An arginine projects from a helix of the target, an SRPBCC family protein from Cyanophyceae, and the starting antibody Fv surrounds it with acidic and aromatic light-chain residues. Nearby, the heavy chain meets a glutamate-rich helix and a strand. All structures and binding effects here are computed, not measured, and may be mistaken.

Target: MLLPSQVTASRSAELKASQARVFQTVTNIEEQTEWRKDIKSVRVHPSGKSWTEETTAGTIIDFEVRHKEQNVRFDIEFVSKQGFSGSWVRVFIPSSNGTMVQITETIEIQNPIFRVMSRIFGFTDKFIDTYLTQLKEAVENR

Starting design: VH: QVQLQQSGAELVKPGASVKLSCKASGYTFIRYRMNWVRQRPEQGLEWIGWIGPLNGRTQYNEKFKGKATLTTDTSSSTAYMQLSRLTSEDSAVYFCARGSGQNGIAYWGQGTLVTVSA VL: DIVMTQSPATLSVTPGDRVSLSCRASQSINEFLHWYQQKSHESPRLLIKYASELLSGIPSRFSGSGSGSDFTLSINSVEPEDVGVYYCQNGNSRRFTFGAGTKLELK

Backbone model:
């Protein structure tokens, strides 16, 4: 029995920071390693609209901006030679105490073995949760 | 604690080049960009550029393109700035500084005085 | 690039004065404005982040305000050790710029 090759997940978090501060932190690709502890390196390509991340676990992921609306929305696509690709849609909504961030991840896992492993260990959900936890720390602890 | 120790004062002739160093300690060097800032006598602060130590990516103030070249040596946690074709207008104190525009520049080296004199 | 305009260029004061230093950005930089103090023969010292947030160890007589394009650094009661040059810095880009500075001096 094969699991579905495409998975969608959504997570949200309330951040006690202005919409502009959250958006700038998220979109400042050059500085991601300063607050994202699970990222070993970031290489921004000459255009400035694509970049490559290497995780501390050795995963190489290529990113490209698909949509950027100042302070409101930041969409990216990604692909990894390790057999997955997908997108993140990030929406930034003002709230009474700061900013609500919603992340919708759609991921295609090409390798059936990786599909099973991802489901068993919850990698997609853990990646979003780790990202939001570190983002919260970055924008609230300054 | 974060410390940025800069190389000593330089006295050089017009037309020469000089290479300034900034040795970092107290933090993971490759995770943070290094900035360079010029301050000419009786004048304000001028951002020269920054360099990402791991990948060597740079961003320069247009005014300093062709004048300044930023490099790093990650094995010694040292950032470098080479200034070429020096003129009297290049006489200044040069700072290295760790920080970002978004978060402010909290860590500064002590500055290196460069004097260009015939 | 965003131009940062500081005024006045020089401010002569008497200890105890309440003073205000102005910084204007050529376009909105939201809250991303930082203030530095530089005393003679020293490196700049970061005083205030994000327009209004004092760094640890900075005397409470310093305060910052503003958002968007107009910012103010205030010193409630100037002390002799506050003499120096104050710079504002745009933090809303990968490239950052400083204002020309305001020199604070004693009469």
């Amino acid at each position: 029995m094969l699991l579905p090759s495409q998975v969608t997940a959504s997570r949200s978090a309330e951040l006690k920071a202005s919409q502009a501060r959250v958006f700038q932190t998220v979109t400042n690709i050059e500085e991601q390693t300063e607050w994202r502890k699970d990222i070993k390196s970031v290489r921004v390509h000459p255009s400035g609209k694509s970049w490559t991340e290497e995780t501390t676990a050795g995963t190489i992921i290529d990113f490209e901006v698909r949509h950027k609306e100042q302070n409101v929305r930041f969409d990216i696509e990604f692909v990894s030679k390790q057999g997955f690709s997908g997108s993140w849609v990030r929406v930034f909504i003002p709230s009474s105490n700061g900013t609500m961030v919603q992340i919708t991840e759609t991921i295609e896992i090409q390798n059936p073995i990786f599909r099973v492993m991802s489901r068993i260990f919850g990698f997609t959900d853990k990646f979003i949760d780790t990202y939001l936890t570190q983002l919260k720390e970055a924008v609230e602890n300054r | 604690q974060v410390q940025l120790q800069q190389s000593g004062a330089e006295l050089v002739k017009p037309g020469a080049s000089v290479k300034l160093s900034c040795k970092a300690s107290g933090y993971t060097f490759i995770r943070y960009r290094m900035n360079w800032v010029r301050q000419r006598p009786e004048q304000g602060l001028e951002w020269i550029g920054w360099i990402g130590p791991l990948n060597g990516r740079t961003q320069y103030n247009e005014k300093f393109k062709g004048k300044a070249t930023l490099t790093t040596d990650t094995s010694s946690s040292t950032a470098y700035m080479q200034l070429s074709r020096l003129t009297s207008e290049d006489s200044a104190v040069y700072f290295c500084a760790r920080g970002s525009g978004q978060n402010g520049i909290a860590y500064w080296g002590q500055g290196t005085l460069v004097t260009v004199s015939a | 690039d965003i131009v940062m305009t500081q005024s006045p260029a020089t401010l002569s004061v008497t200890p105890g004065d309440r003073v205000s230093l102005s910084c204007r950005a050529s376009q909105s930089i939201n809250e991303f404005l930082h203030w530095y103090q530089q005393k003679s023969h020293e490196s700049p010292r970061l005083l205030i982040k994000y327009a209004s947030e004092l760094l640890s160890g900075i005397p409470s007589r310093f305060s910052g305000s503003g958002s968007g394009s107009d910012f103010t650094l205030s010193i409630n009661s100037v002390e002799p050790e506050d003499v120096g040059v104050y710079y504002c810095q745009n933090g809303n880009s990968r490239r950052f710029t400083f204002g020309a500075g305001t020199k604070l001096e004693l009469k």

Numbering runs sequentially along each chain, not by an antibody scheme. Each candidate is compared with the working design, the best so far.

Heavy-chain Q102, in CDR-H3, rests against target Q24 and hydrogen-bonds to target T25. What does the shorter amide of Q102N do?

Result: Predicted affinity is about unchanged, so the starting design stays. The asparagine hydrogen-bonds to target Q24 instead, and light-chain N30 loses touch with target A20. The T25 bond seems dispensable.

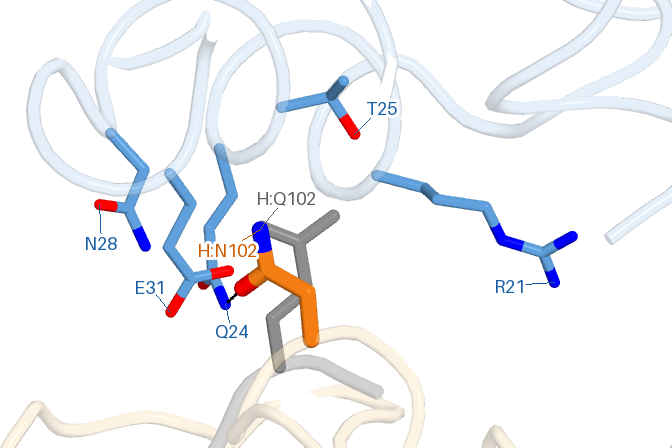
Heavy-chain Q102N near target Q24 and T25, with the old side chain gray, the new one orange and target residues blue. In every panel, a dashed line is a polar contact in that particular model; the text follows the consensus of the predictions, so the two can differ.

Heavy-chain R57, in CDR-H2, forms a salt bridge with target E30 and lies against target V44. What happens when R57A trims it to a methyl group?

Result: The substitution is expected to help and enters the working design. Alanine makes no steady contact, and heavy-chain R31 stops leaning on target T33. The contacts do not explain the gain, though the arginine may have cost more to accommodate than its salt bridge repaid.

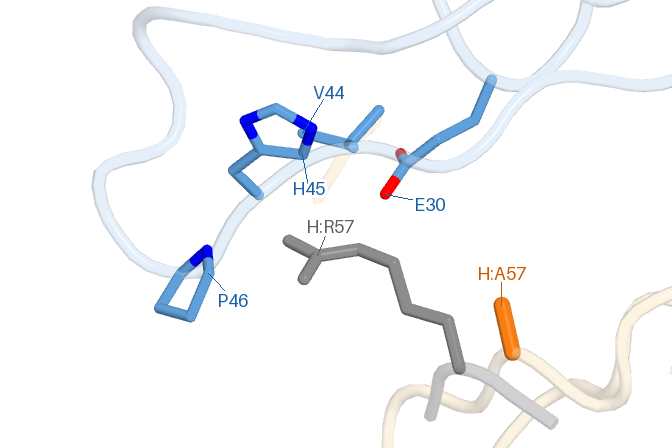
Heavy-chain R57A near target E30 and V44.

Light-chain F32, in CDR-L1, sits against target A20, R21 and Q24. How does F32L, hydrophobic but without a ring, compare?

Result: Predicted affinity decreases sharply, and the candidate cannot be placed reliably on the target. Leucine probably lacks the flat face that suits this patch of helix.

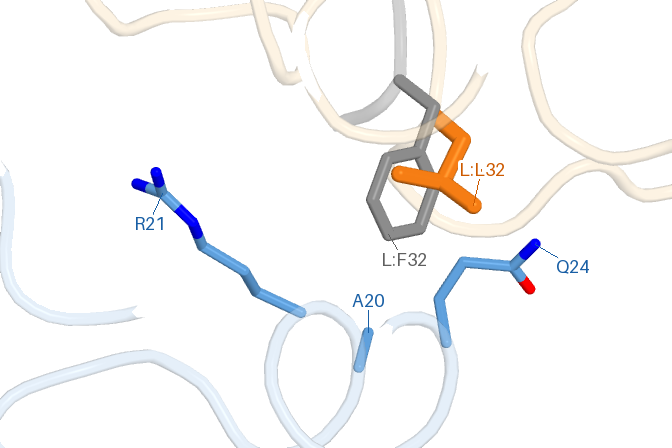
Light-chain F32L beside target A20, R21 and Q24.

What about light-chain F32W, which offers those same target residues a larger aromatic face?

Result: This too is predicted to weaken binding greatly, with no trustworthy complex to inspect. Taken with leucine, it suggests that both the size and the shape of phenylalanine matter, and F32 stays.

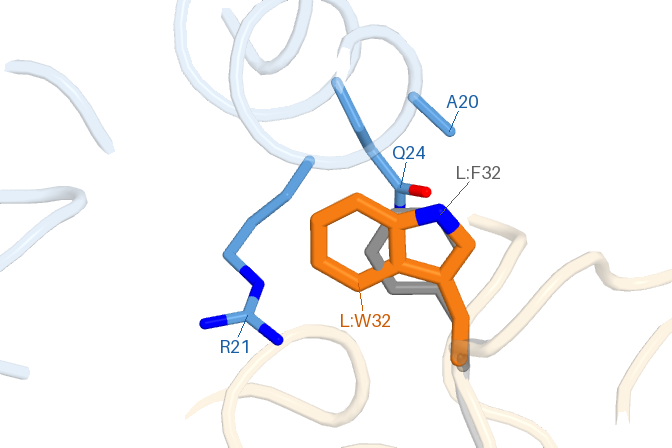
Light-chain F32W, overlaid on the earlier pose, beside target A20, R21 and Q24.

Heavy-chain R31, in CDR-H1, hydrogen-bonds to the backbone of target T33 and I39, but lies near the like charge of target K37. How does the uncharged R31Y fare?

Result: It is expected to hurt badly, and the binding position becomes uncertain. Arginine can donate hydrogen bonds to several backbone carbonyls at once, which tyrosine cannot, and this likely outweighs any repulsion.

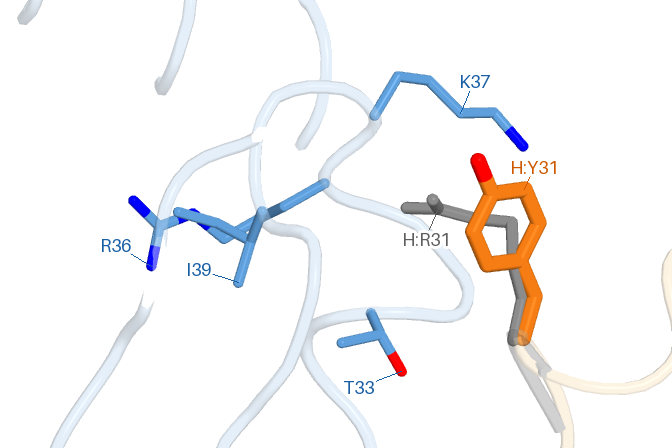
Heavy-chain R31Y, overlaid on the earlier pose, near target T33, K37 and I39.

Heavy-chain Y32, next along the loop, leans on target E34. What follows when Y32F removes its hydroxyl?

Result: Predicted affinity holds roughly steady, and the substitution is not kept. The ring still meets target E34, which gains a salt bridge with heavy-chain R33. The hydroxyl appears to add little.

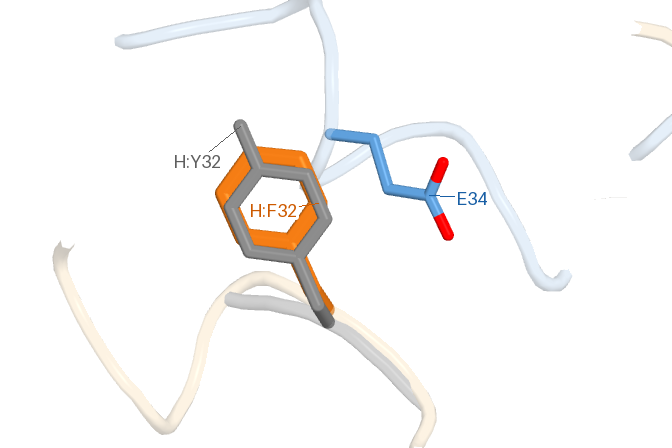
Heavy-chain Y32F beside target E34.

Light-chain N30, in CDR-L1, touches target A20. What is the effect of N30G, which removes the side chain?

Result: A large decrease in affinity is predicted, with no dependable placement. So modest a contact hardly explains this. Glycine may loosen the loop that carries light-chain F32.

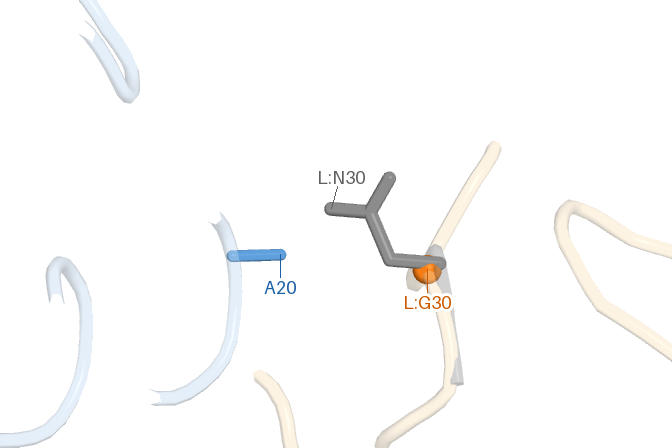
Light-chain N30G, overlaid on the earlier pose, beside target A20.

Heavy-chain Y32 still rests on target E34. How does the smaller, polar ring of Y32H compare?

Result: Predicted affinity increases, and the working design takes H32. It keeps the E34 contact while its neighbours shift: heavy-chain R33 settles against target E30 instead of E31, heavy-chain N55 meets target S41, and the heavy-chain Q102 backbone bonds to target E31. Heavy-chain S100 and light-chain N30 lose their contacts. The compact ring may let the loops seat better.

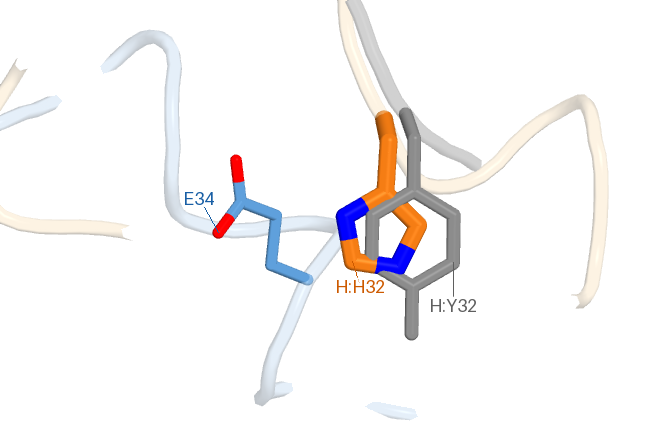
Heavy-chain Y32H beside target E34.

Heavy-chain N55, in CDR-H2, now touches target S41, hydrogen-bonds to the backbone of target V42, and uses its own backbone to bond to target R43. What does the bulkier N55Y do along this strand?

Result: It is predicted to weaken binding and is set aside. Tyrosine touches and hydrogen-bonds to target S41, but the V42 and R43 bonds vanish, and other contacts are reshuffled. A short amide probably fits the strand edge better.

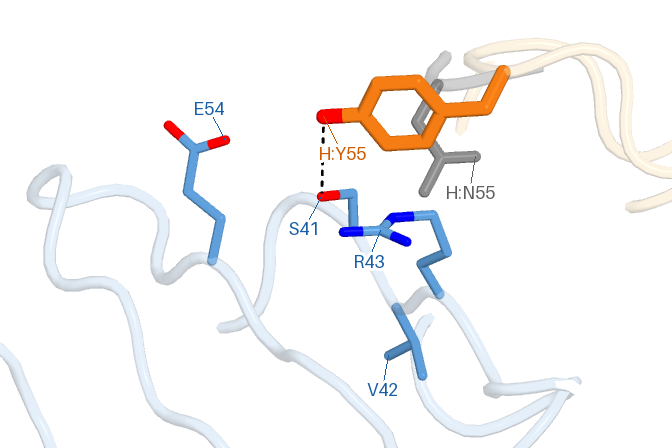
Heavy-chain N55Y near target S41, V42 and R43.

Heavy-chain Q102 now rests on target Q24 while its backbone bonds to target E31. What comes of Q102G?

Result: The substitution is predicted to strengthen binding and is carried forward. The Q24 contact goes, but the backbone bond remains. Glycine may let CDR-H3 make that bond with less strain or crowding.

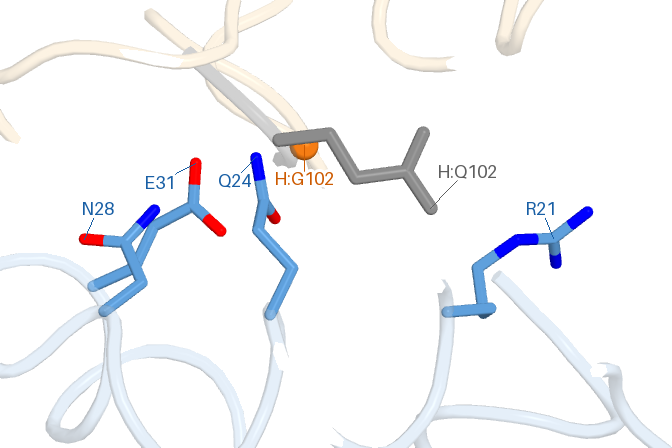
Heavy-chain Q102G near target Q24 and E31.

With that glycine in place, heavy-chain N55 still holds target S41, V42 and R43. How does N55Y behave in this setting?

Result: Again predicted affinity decreases. Tyrosine touches target S41 and reaches target E54 with a hydrogen bond, but this apparently cannot replace the lost bonds to V42 and R43.

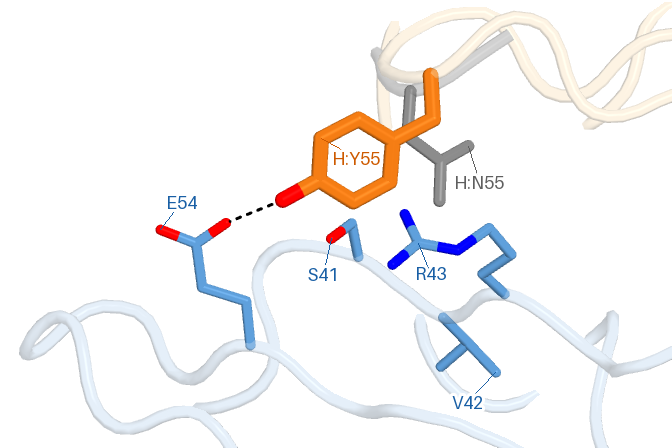
Heavy-chain N55Y near target S41, V42, R43 and E54.

Heavy-chain A57 only grazes target V42 and R43. What happens when A57R restores the original arginine?

Result: The reversal is expected to hurt greatly. The salt bridge to target E30 and contact with target V44 return, but heavy-chain R31, L54 and N55 stop resting on target K37, K40 and S41, respectively. The arginine may displace these loops, or crowd light-chain R94, which reaches the same patch in the working design.

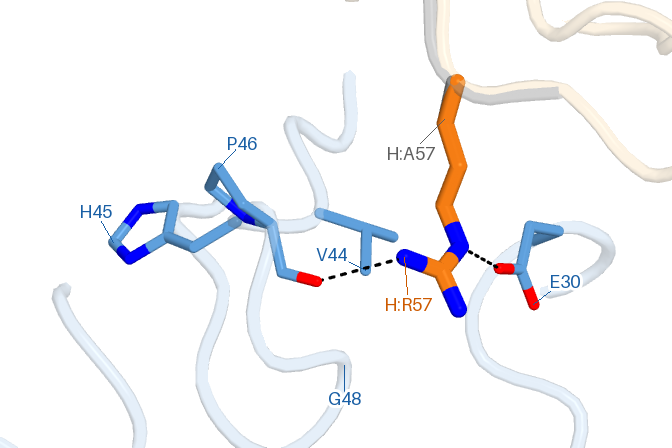
Heavy-chain A57R near target E30 and V44, with the earlier binder overlaid on the new pose.

Heavy-chain G101, in CDR-H3, makes only glancing contact with target E31, E34 and R142. What does adding a side chain through G101L do?

Result: Predicted affinity decreases, so glycine stays. Leucine presses against both target glutamates and its backbone bonds to E34, while light-chain R94 leaves target V44. Covering charged groups with a hydrophobic side chain probably costs more than the added contact earns.

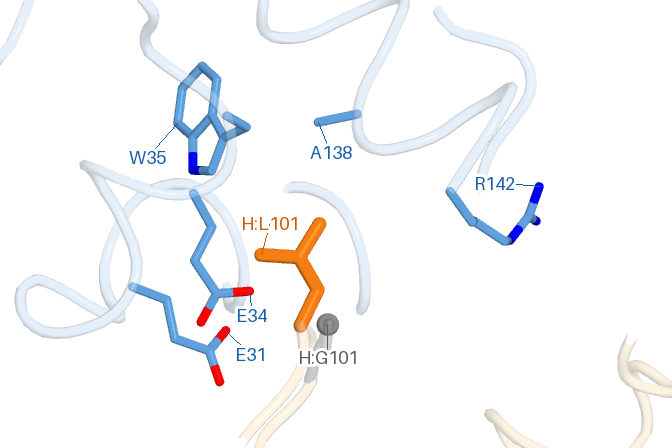
Heavy-chain G101L near target E31, E34 and R142.

Light-chain R94, in CDR-L3, lies against target E30 and V44 and forms a salt bridge with E30. How does the shorter, neutral R94N fare?

Result: This candidate is expected to hurt binding. Asparagine hydrogen-bonds to target N28 but gives up the arginine's contacts, and heavy-chain N55 slips off target S41. Length and positive charge both seem useful from this position.

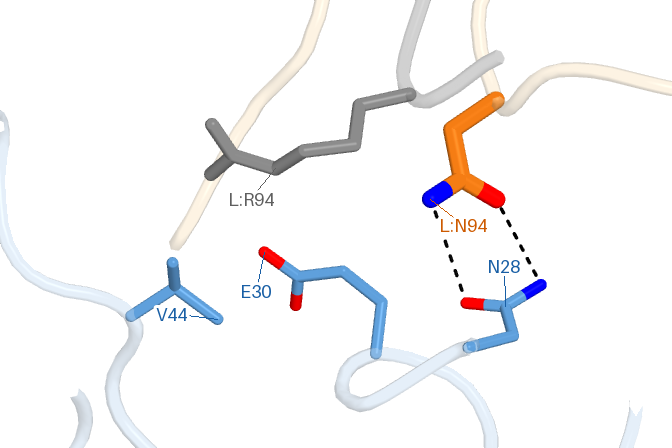
Light-chain R94N near target N28, E30 and V44.

Heavy-chain N55D keeps the shape of the asparagine that meets target S41, V42 and R43, but adds a negative charge. What is the effect?

Result: The substitution is predicted to weaken binding. Aspartate merely lies against target R43, and the strand hydrogen bonds disappear. It likely suffers because it cannot donate a hydrogen bond to a backbone carbonyl.

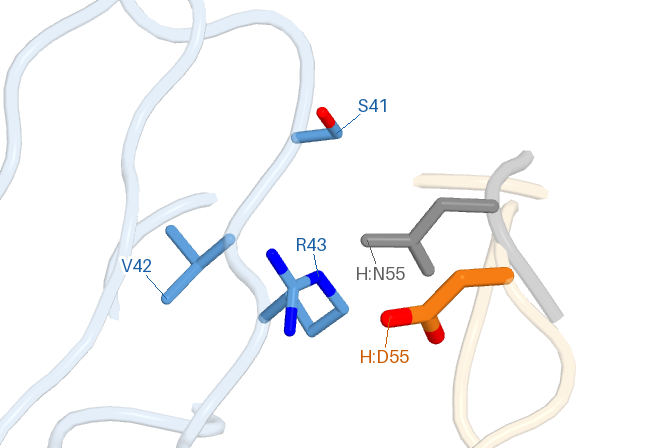
Heavy-chain N55D near target S41, V42 and R43.

And how does heavy-chain N55M, a flexible hydrophobic side chain, suit that same stretch of strand?

Result: Predicted affinity decreases here as well. Methionine keeps only the contact with target S41. Every replacement for N55 has lost the bonds to target V42 and R43, which suggests that they are what makes asparagine valuable.

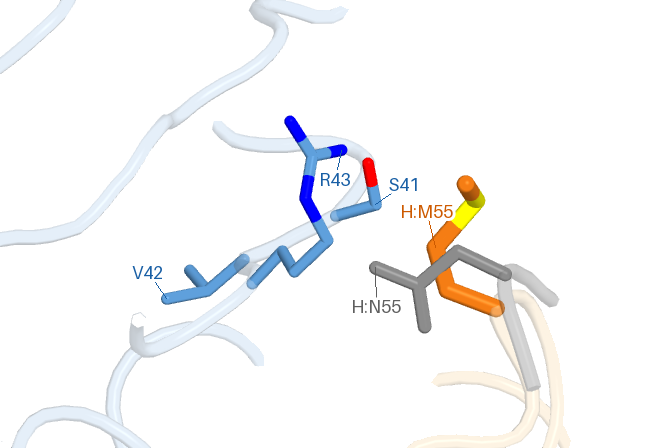
Heavy-chain N55M near target S41, V42 and R43.

Heavy-chain G102 bonds to target E31 through its backbone. What happens when G102K brings a positive charge near that glutamate?

Result: It is expected to hurt severely, and no reliable complex emerges. Amides were tolerated here and glycine did better, so the long, charged lysine may not fit where the loop meets the target.

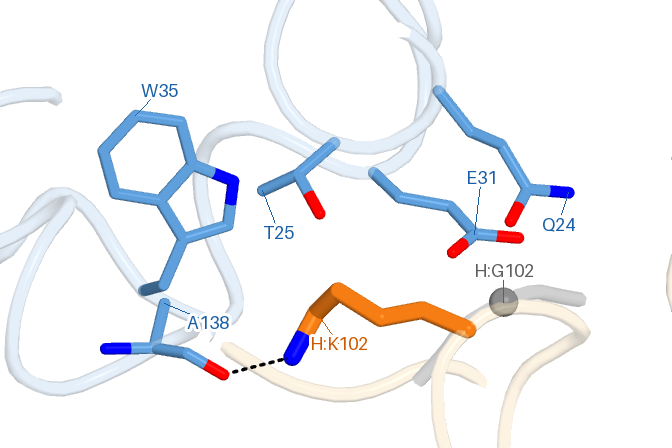
Heavy-chain G102K near target Q24, T25 and E31.

The best design overall carries heavy-chain Y32H, R57A and Q102G, with the light chain unchanged. It is predicted to bind far more strongly than the starting design, through a confidently modelled interface.

Final design: VH: QVQLQQSGAELVKPGASVKLSCKASGYTFIRHRMNWVRQRPEQGLEWIGWIGPLNGATQYNEKFKGKATLTTDTSSSTAYMQLSRLTSEDSAVYFCARGSGGNGIAYWGQGTLVTVSA VL: DIVMTQSPATLSVTPGDRVSLSCRASQSINEFLHWYQQKSHESPRLLIKYASELLSGIPSRFSGSGSGSDFTLSINSVEPEDVGVYYCQNGNSRRFTFGAGTKLELK

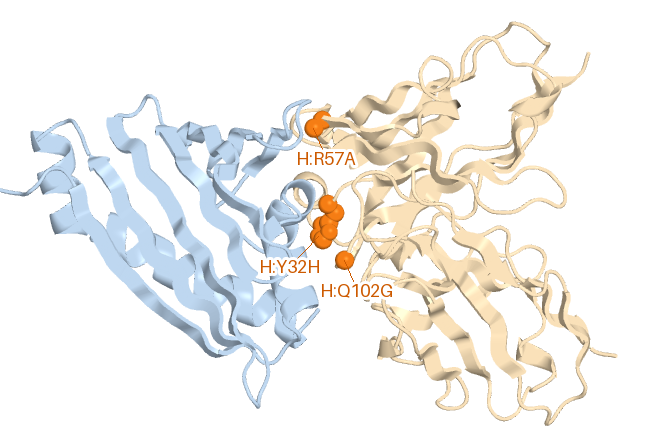
The final complex, with the target pale blue, the binder pale orange and the side chains that differ from the start as orange spheres.

Around target R21, the predictions favor phenylalanine at light-chain 32, neither leucine nor tryptophan, and asparagine over glycine at light-chain 30. Light-chain E31 and E53 supply salt bridges to R21 and Y50 lies against it, though none of these was varied.

Along the target's acidic helix, they favor arginine at light-chain 94 for target E30, histidine at heavy-chain 32 for target E34, and glycines at heavy-chain 101 and 102, with the latter's backbone bonding to target E31. The target's exposed backbone appears to want hydrogen-bond donors: heavy-chain R31 for the stretch from T33 to I39, and heavy-chain N55 for the strand at V42.

The predictions argue against replacing those donors, adding bulk at the tip of CDR-H3, or placing arginine rather than alanine at heavy-chain 57. On this target, an extra contact or salt bridge can be expected to hurt if it unsettles the loops around it.